The target is a cytidyltransferase-like domain-containing protein, and the sequence used here may be just one domain of it.

Target sequence: MMNPLERLNALPEEITRTFHSDFLFLIGPDNIQHFPVRHWTHEQKLQELTKRFDHSLMVTTWQEHEVIYSPELPVFALIPKNINKK

The binder is a 91-residue miniprotein that starts from this sequence: MKIILKRLSDGRAFFIIYLNADYYDEEDARLYAKFPGAKKFSKDPKKNVYEIIVDATGMSERKIKIRLMLVKGFSSFKISEPVEVEEIVEQ

Predicted structure:
């Protein structure tokens, strides 16, 4: 299975320019989900992902985001690396 | 959630997105109105929905398919709701 960084690097610009710090993204093989998280702390985002994935999670980075994934799952998450000022 | 892709006889095209207000609060729904090309955001209290209109005029069919996939991804942590998609072509 292609790793998350390879999958992210293959995405068209029309998709990647929608990546924004007010959203948590779940990126599947054929779909992308966008969840509003504008008032969530980084810890709250990680807690929700742990609950949803129900697996041990790995973390890496891609551009301005953290990539949260498991090698056992075809879906991975994208959350902002930097806290966005509002 | 219901998505309508409306194509008008004069060549204009729009995505009309209805978000069920039971699953999205207004502030979260307004975040989706910030998607590129979004023209209008409103709440229809009679139908209990938020309405978002996204301009698709002049988009290639490839870009329309990508935008549809992105709009289908609008989600809520409250509950997973079914996505209904309809295409309307005005003659």
């Amino acid at each position: 299975m292609m790793n998350p960084l390879e999958r992210l690097n293959a995405l068209p610009e029309e998709i990647t320019r929608t990546f924004h710090s007010d959203f948590l993204f779940l990126i599947g093989p054929d779909n992308i989900q966008h969840f509003p998280v504008r008032h969530w702390t980084h810890e709250q985002k990680l807690q929700e992902l742990t609950k949803r994935f129900d697996h041990s999670l790995m973390v890496t980075t891609w551009q301005e985001h953290e990539v949260i994934y498991s090698p056992e799952l075809p879906v991975f998450a994208l959350i902002p690396k930097n806290i966005n000022k509002k | 959630m219901k998505i309508i892709l409306k194509r008008l006889s004069d060549g204009r095209a729009f995505f009309i997105i209805y978000l069920n207000a039971d699953y999205y609060d207004e502030e979260d729904a307004r975040l989706y109105a910030k998607f590129p090309g979004a023209k209008k955001f409103s709440k229809d209290p009679k139908k209990n929905v938020y309405e978002i209109i996204v301009d698709a005029t002049g988009m290639s069919e490839r870009k329309i398919k990508i935008r549809l996939m992105l709009v289908k991804g609008f989600s809520s942590f409250k509950i997973s709701e079914p996505v209904e998609v309809e295409e309307i072509v005005e003659q």

On the target, the site runs from a helix bearing E14, I15 and T18, across strands bearing F23, F25, Q33, H34, F35 and P36, to a loop bearing R38 and W40. The binder meets it with two helices and the loop after the second. All structures and binding outcomes here are computed predictions, not experimental measurements. Each design makes one or more swaps in the current lead, the best binder so far, and is compared with it.

The first design, L31I/F74L/F77L, is expected to hurt binding badly. In the starting binder, L31 on the first helix rests against the target's D22, F23, P36 and R38. In the binder's loop, F77 lies against the target's F35, V37, W40 and E48, while F74 only grazes target H34. The variant has no reliable bound model. Lost hydrophobic packing is a plausible cause, but the three swaps cannot be separated.

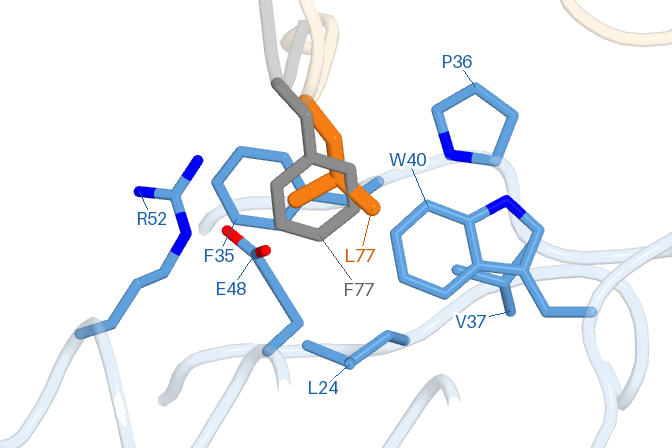
F77L near target F35, V37, W40 and E48, with the old side chain gray, the new one orange and target residues blue. Dashes in these pictures mark polar contacts in a single prediction; the discussion ignores those that don't recur across predictions.

F35L, on its own, is predicted to hurt. The binder's F35 sits on the first helix against target T18, F23 and H34, and with leucine the complex cannot be modelled with confidence. A smaller side chain may cover this partly aromatic patch less well in this binder.

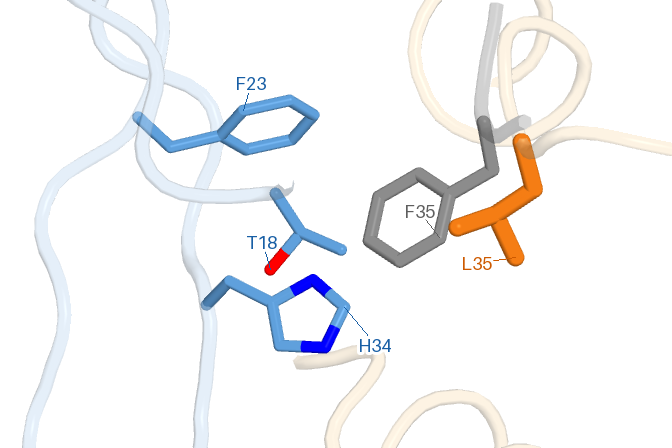
F35L beside target T18, F23 and H34.

A steep loss is expected from L31I/F35Y/S76K. Isoleucine moves the branch of binder residue 31 next to the backbone, tyrosine adds a hydroxyl to the ring at 35, and lysine replaces a loop serine that just brushes target F35. No dependable pose emerges to show which matters.

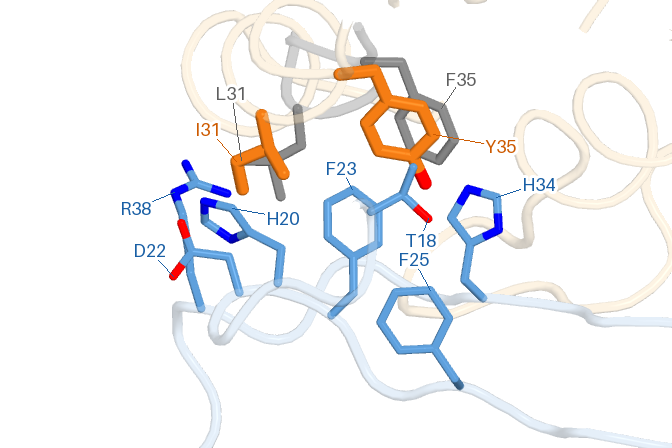
L31I and F35Y with target T18, D22, F23, H34 and R38.

L31Y/S76A/E81F should also hurt considerably. Binder S76 contributes little contact and E81 none that persists, so suspicion falls on the bulky tyrosine replacing L31 against target F23 and P36. That remains an inference, since the variant's placement is uncertain.

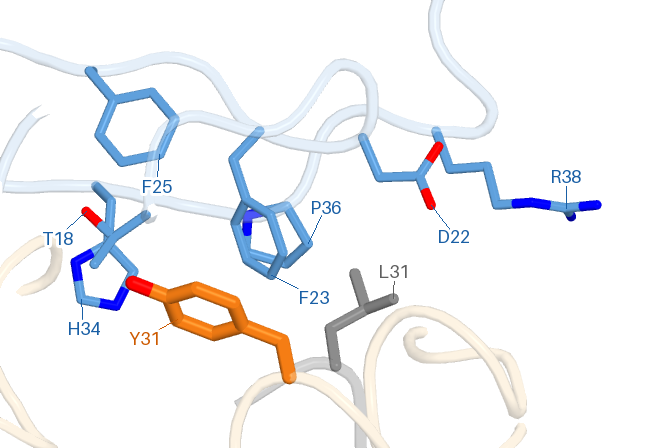
L31Y among target D22, F23, P36 and R38.

R67D is expected to do serious harm. The binder's R67, on the second helix, lies near the target's R17, so an aspartate might seem to turn repulsion into attraction. Yet the variant finds no convincing pose, and the original contacts do not explain why. Like charges sitting close together are not sufficient grounds for reversing one.

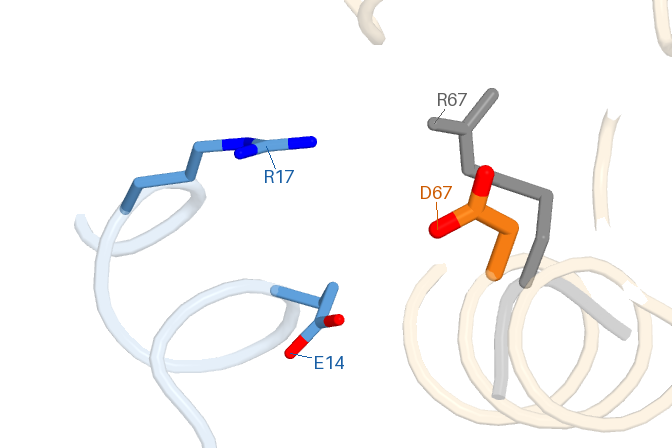
R67D near target E14 and R17, with the variant laid onto the earlier design's pose.

With L31F/K63Q/M69A, predicted binding falls sharply. Phenylalanine enlarges binder position 31, alanine removes most of the methionine that leans on target I15, and glutamine neutralizes a lysine that skims target E14. Crowding on one helix and a gap on the other could both contribute, though there is no trustworthy model to check.

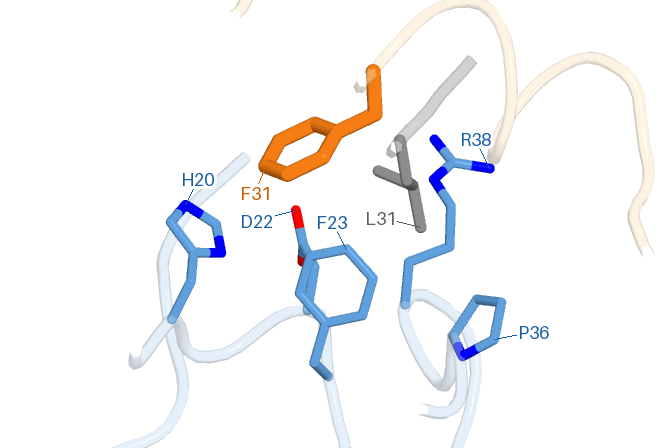
L31F near target D22, F23, P36 and R38, overlaid on the earlier design's pose.

I79G is expected to help. Neither isoleucine nor glycine at this binder loop position keeps any contact with the target, and binder L31 even loses its contact with target P36. The contacts therefore do not account for the gain, although glycine may let the loop beyond F77 settle more easily. This design becomes the current lead.

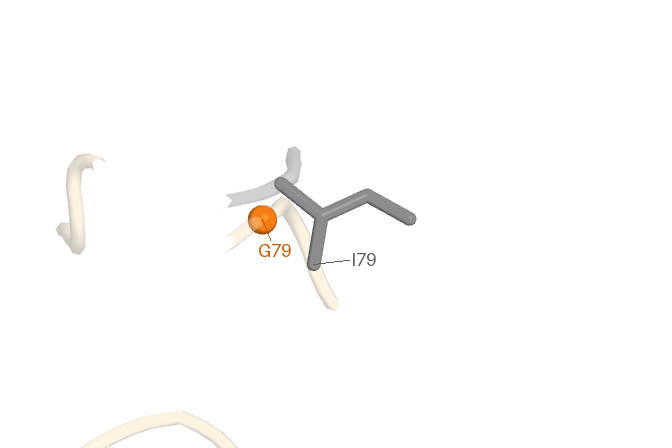
I79G, with no target residue close enough to be drawn.

Made in that lead, E27R is predicted to hurt a great deal. The binder's E27, on the first helix, lies against target R38 and forms a salt bridge with it. Arginine would replace that pairing with two positive charges, a likely reason the variant has no well-defined bound position.

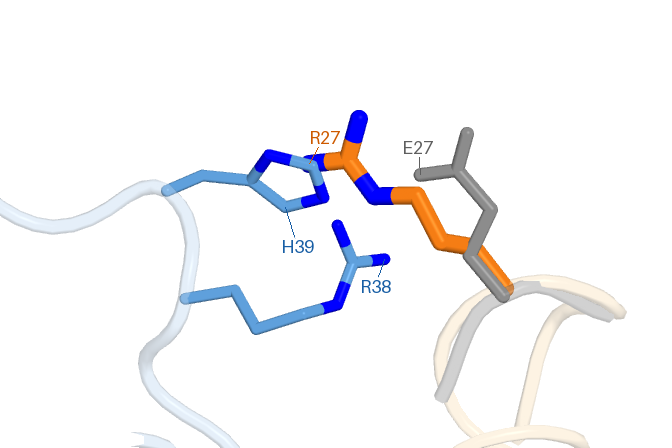
E27R beside target R38 and H39, placed on the earlier design's pose.

F35L, now combined with G79, is expected to make little difference. In the current lead, binder F35 touches target T18, F23, F25 and H34. Leucine keeps all but F25, while binder F77 loses contact with target L24. Since the same swap hurt the starting binder, tolerance for leucine seems to depend on the rest of the design. The lead keeps its phenylalanine.

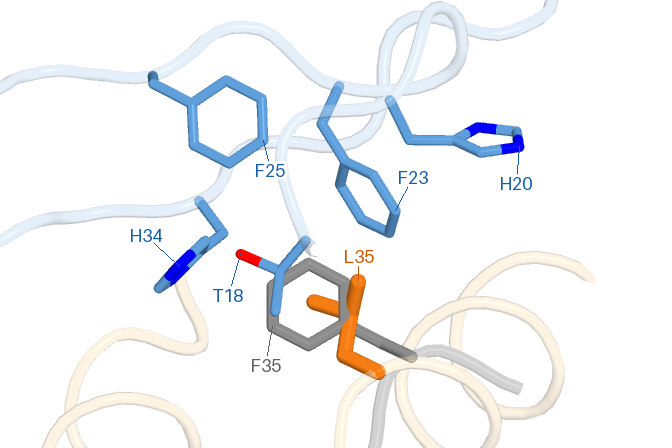
F35L against target T18, F23, F25 and H34.

The prediction for G73H is a heavy loss. Binder G73, at the end of the second helix, makes a backbone-to-backbone hydrogen bond with target H34, and the histidine variant cannot be placed reliably. Such a close approach may leave no room for a large side chain, or may need a backbone shape that glycine adopts more readily.

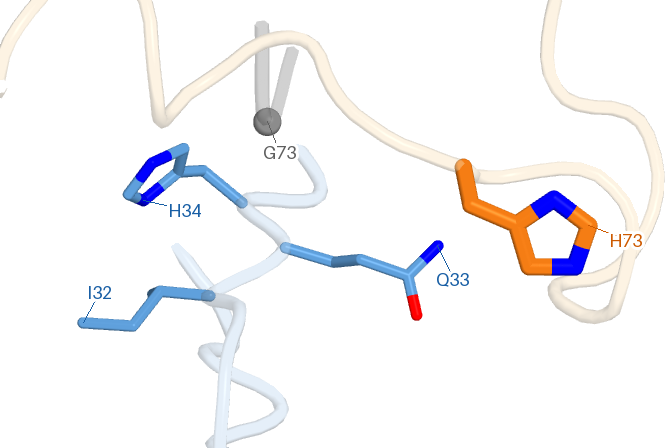
G73H near target I32, Q33 and H34, superimposed on the earlier design's pose.

E27L is likewise expected to hurt severely. Leucine could in principle pack along target R38 but cannot pair with its charge, and no credible complex results. Because a neutral and a positive replacement both fare badly, the glutamate's salt bridge is probably what this lead needs at the position.

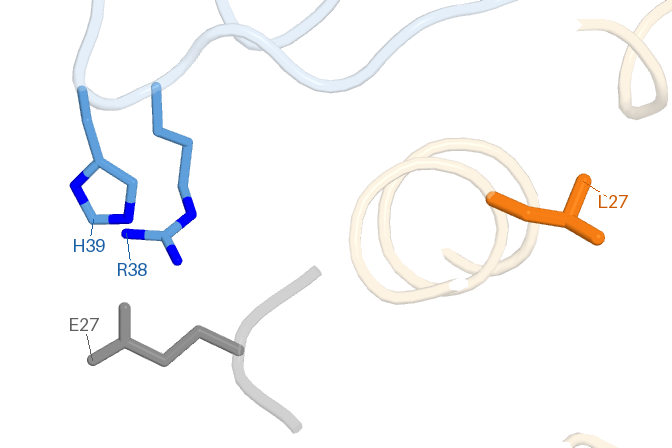
E27L beside target R38 and H39, shown on the earlier design's pose.

P36H/K43Y/F74I is expected to help greatly. On the binder's first helix, P36 has no lasting target contact, whereas the new histidine hydrogen-bonds to target H34. Binder I74 packs against that same target residue, as F74 did, and the backbone of binder G73 gains another hydrogen bond to it. Binder position 43, on a strand, stays out of contact. In exchange, binder Y32 gives up its hydrogen bond to the backbone of target H34, and binder F77 no longer touches target L24.

A better fit around target H34 is a reasonable explanation, and removing a proline may also suit the helix, but no swap can be credited alone. All three join G79 in the current lead.

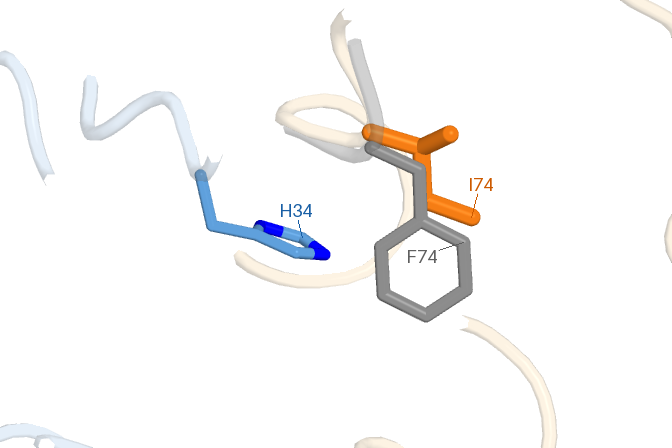
F74I next to target H34.

K39I/I74F/G79I, which undoes two accepted swaps, is predicted to hurt substantially. Binder positions 39 and 79 have no stable target contact before or after, and the restored F74 still packs on target H34. Binder Y32 recovers its hydrogen bond, but L31 loses contact with target R38. The result agrees with the earlier benefit of G79 and shows that H36 and Y43 do not guarantee the gain, without isolating any swap.

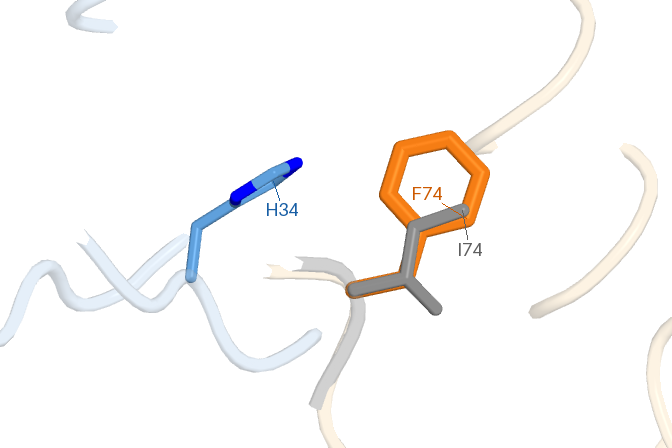
I74F next to target H34.

R62N is expected to hurt. Binder R62, on the second helix, forms a salt bridge with target E14, while the shorter, neutral asparagine holds no contact. Elsewhere, binder L31 leaves target R38, and the hydrogen bonds around target H34 rearrange: binder H36 and G73 each lose one, while Y32 and L70 each gain one. The salt bridge may thus help position the whole binder.

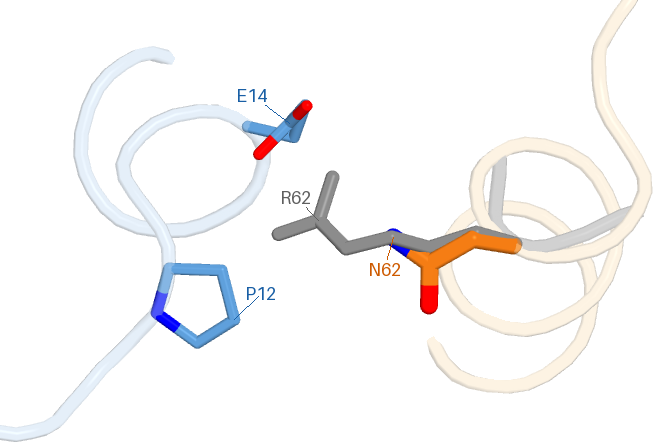
R62N near target P12 and E14.

K34M/H36K/L70F brings a large predicted setback. Binder K34 has no regular contact to lose, but H36K removes the histidine that bonds to target H34, and L70F puts a larger ring where leucine meets target I15. Either could unsettle the interface, and the modelled pose is too uncertain to tell.

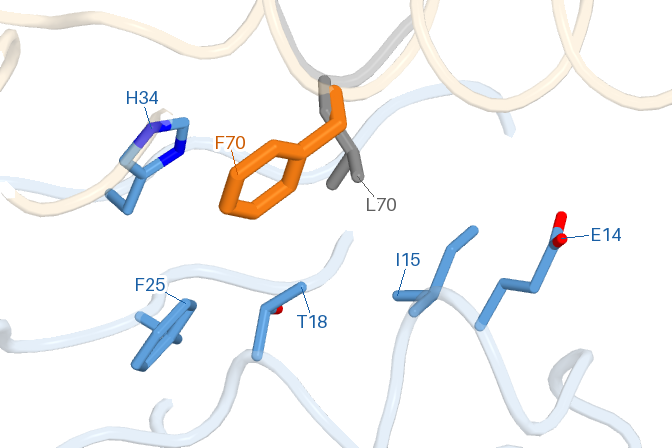
L70F among target E14, I15, T18, F25 and H34.

D28G/F35I/I74H, too, should hurt markedly. Glycine removes the binder side chain resting on target P36 and can destabilize a helix. Isoleucine replaces the ring over target F23 and F25, and a polar histidine takes the place of I74 against target H34. With three contacts altered and no reliable structure, the blame cannot be assigned.

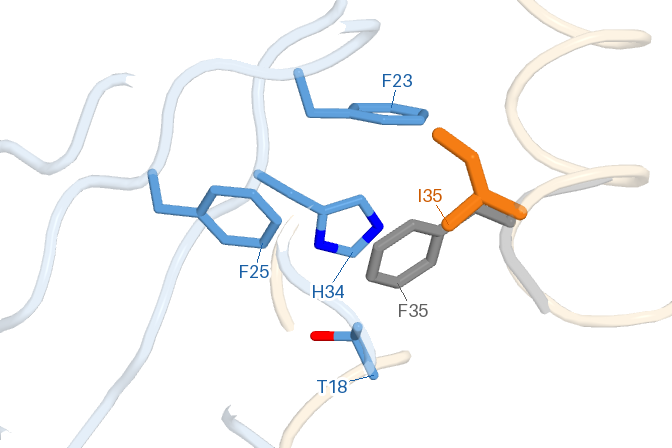
F35I near target T18, F23, F25 and H34, laid over the earlier design's pose.

I74V removes a single carbon, yet is expected to hurt strongly. Valine still packs against target H34, and binder Y32 regains its hydrogen bond to that residue's backbone, so the contacts alone do not explain the loss. Isoleucine may simply fill this space more exactly than valine.

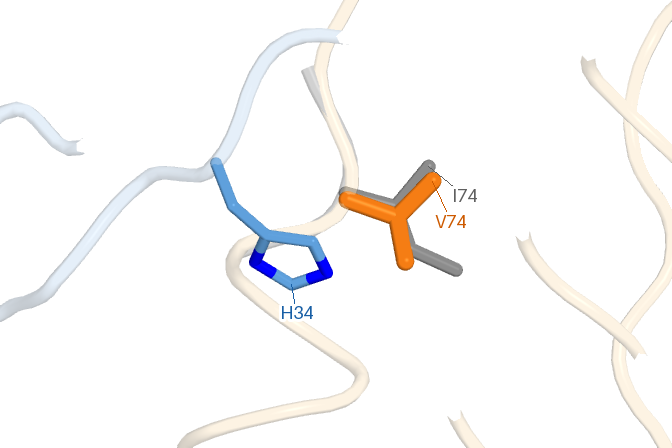
I74V next to target H34.

The best design overall is therefore P36H/K43Y/F74I/I79G, which has a confidently modelled interface and is predicted to bind far better than the starting binder.

Final sequence: MKIILKRLSDGRAFFIIYLNADYYDEEDARLYAKFHGAKKFSYDPKKNVYEIIVDATGMSERKIKIRLMLVKGISSFKGSEPVEVEEIVEQ

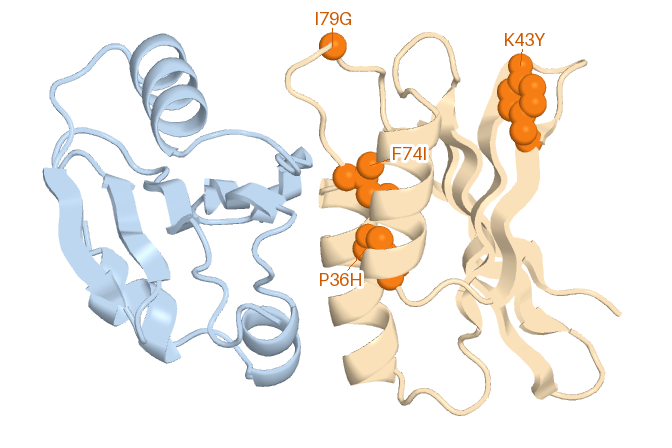
The final complex, with the target pale blue, the binder pale orange and side chains that differ from the start as orange spheres.

For this target, the predictions favor a binder built closely around target H34. That means glycine at binder position 73, isoleucine at 74 and a hydrogen-bonding histidine at 36, though the histidine's benefit is never isolated. Binder S75 adds hydrogen bonds to target Q33 and the H34 backbone. Hydrophobic side chains carry much of the rest: binder L31, Y32 and F35 cover target F23, binder I66, M69 and L70 surround target I15, and binder F77 meets target F35 and W40.

At the edges, the predictions favor arginine at binder 62, opposite target E14, and glutamate at 27, although its salt bridge to target R38 is seen in earlier leads and is not among the final contacts. Away from the interface, glycine is preferred to isoleucine at binder 79. They argue against aspartate at binder 67, bulk at 73 and shortening I74. Replacing L31 also looks risky, though it is only ever changed alongside other swaps. Nor is every hydrogen bond worth chasing: the one from binder Y32 is absent in the best design and returns in variants predicted to bind worse.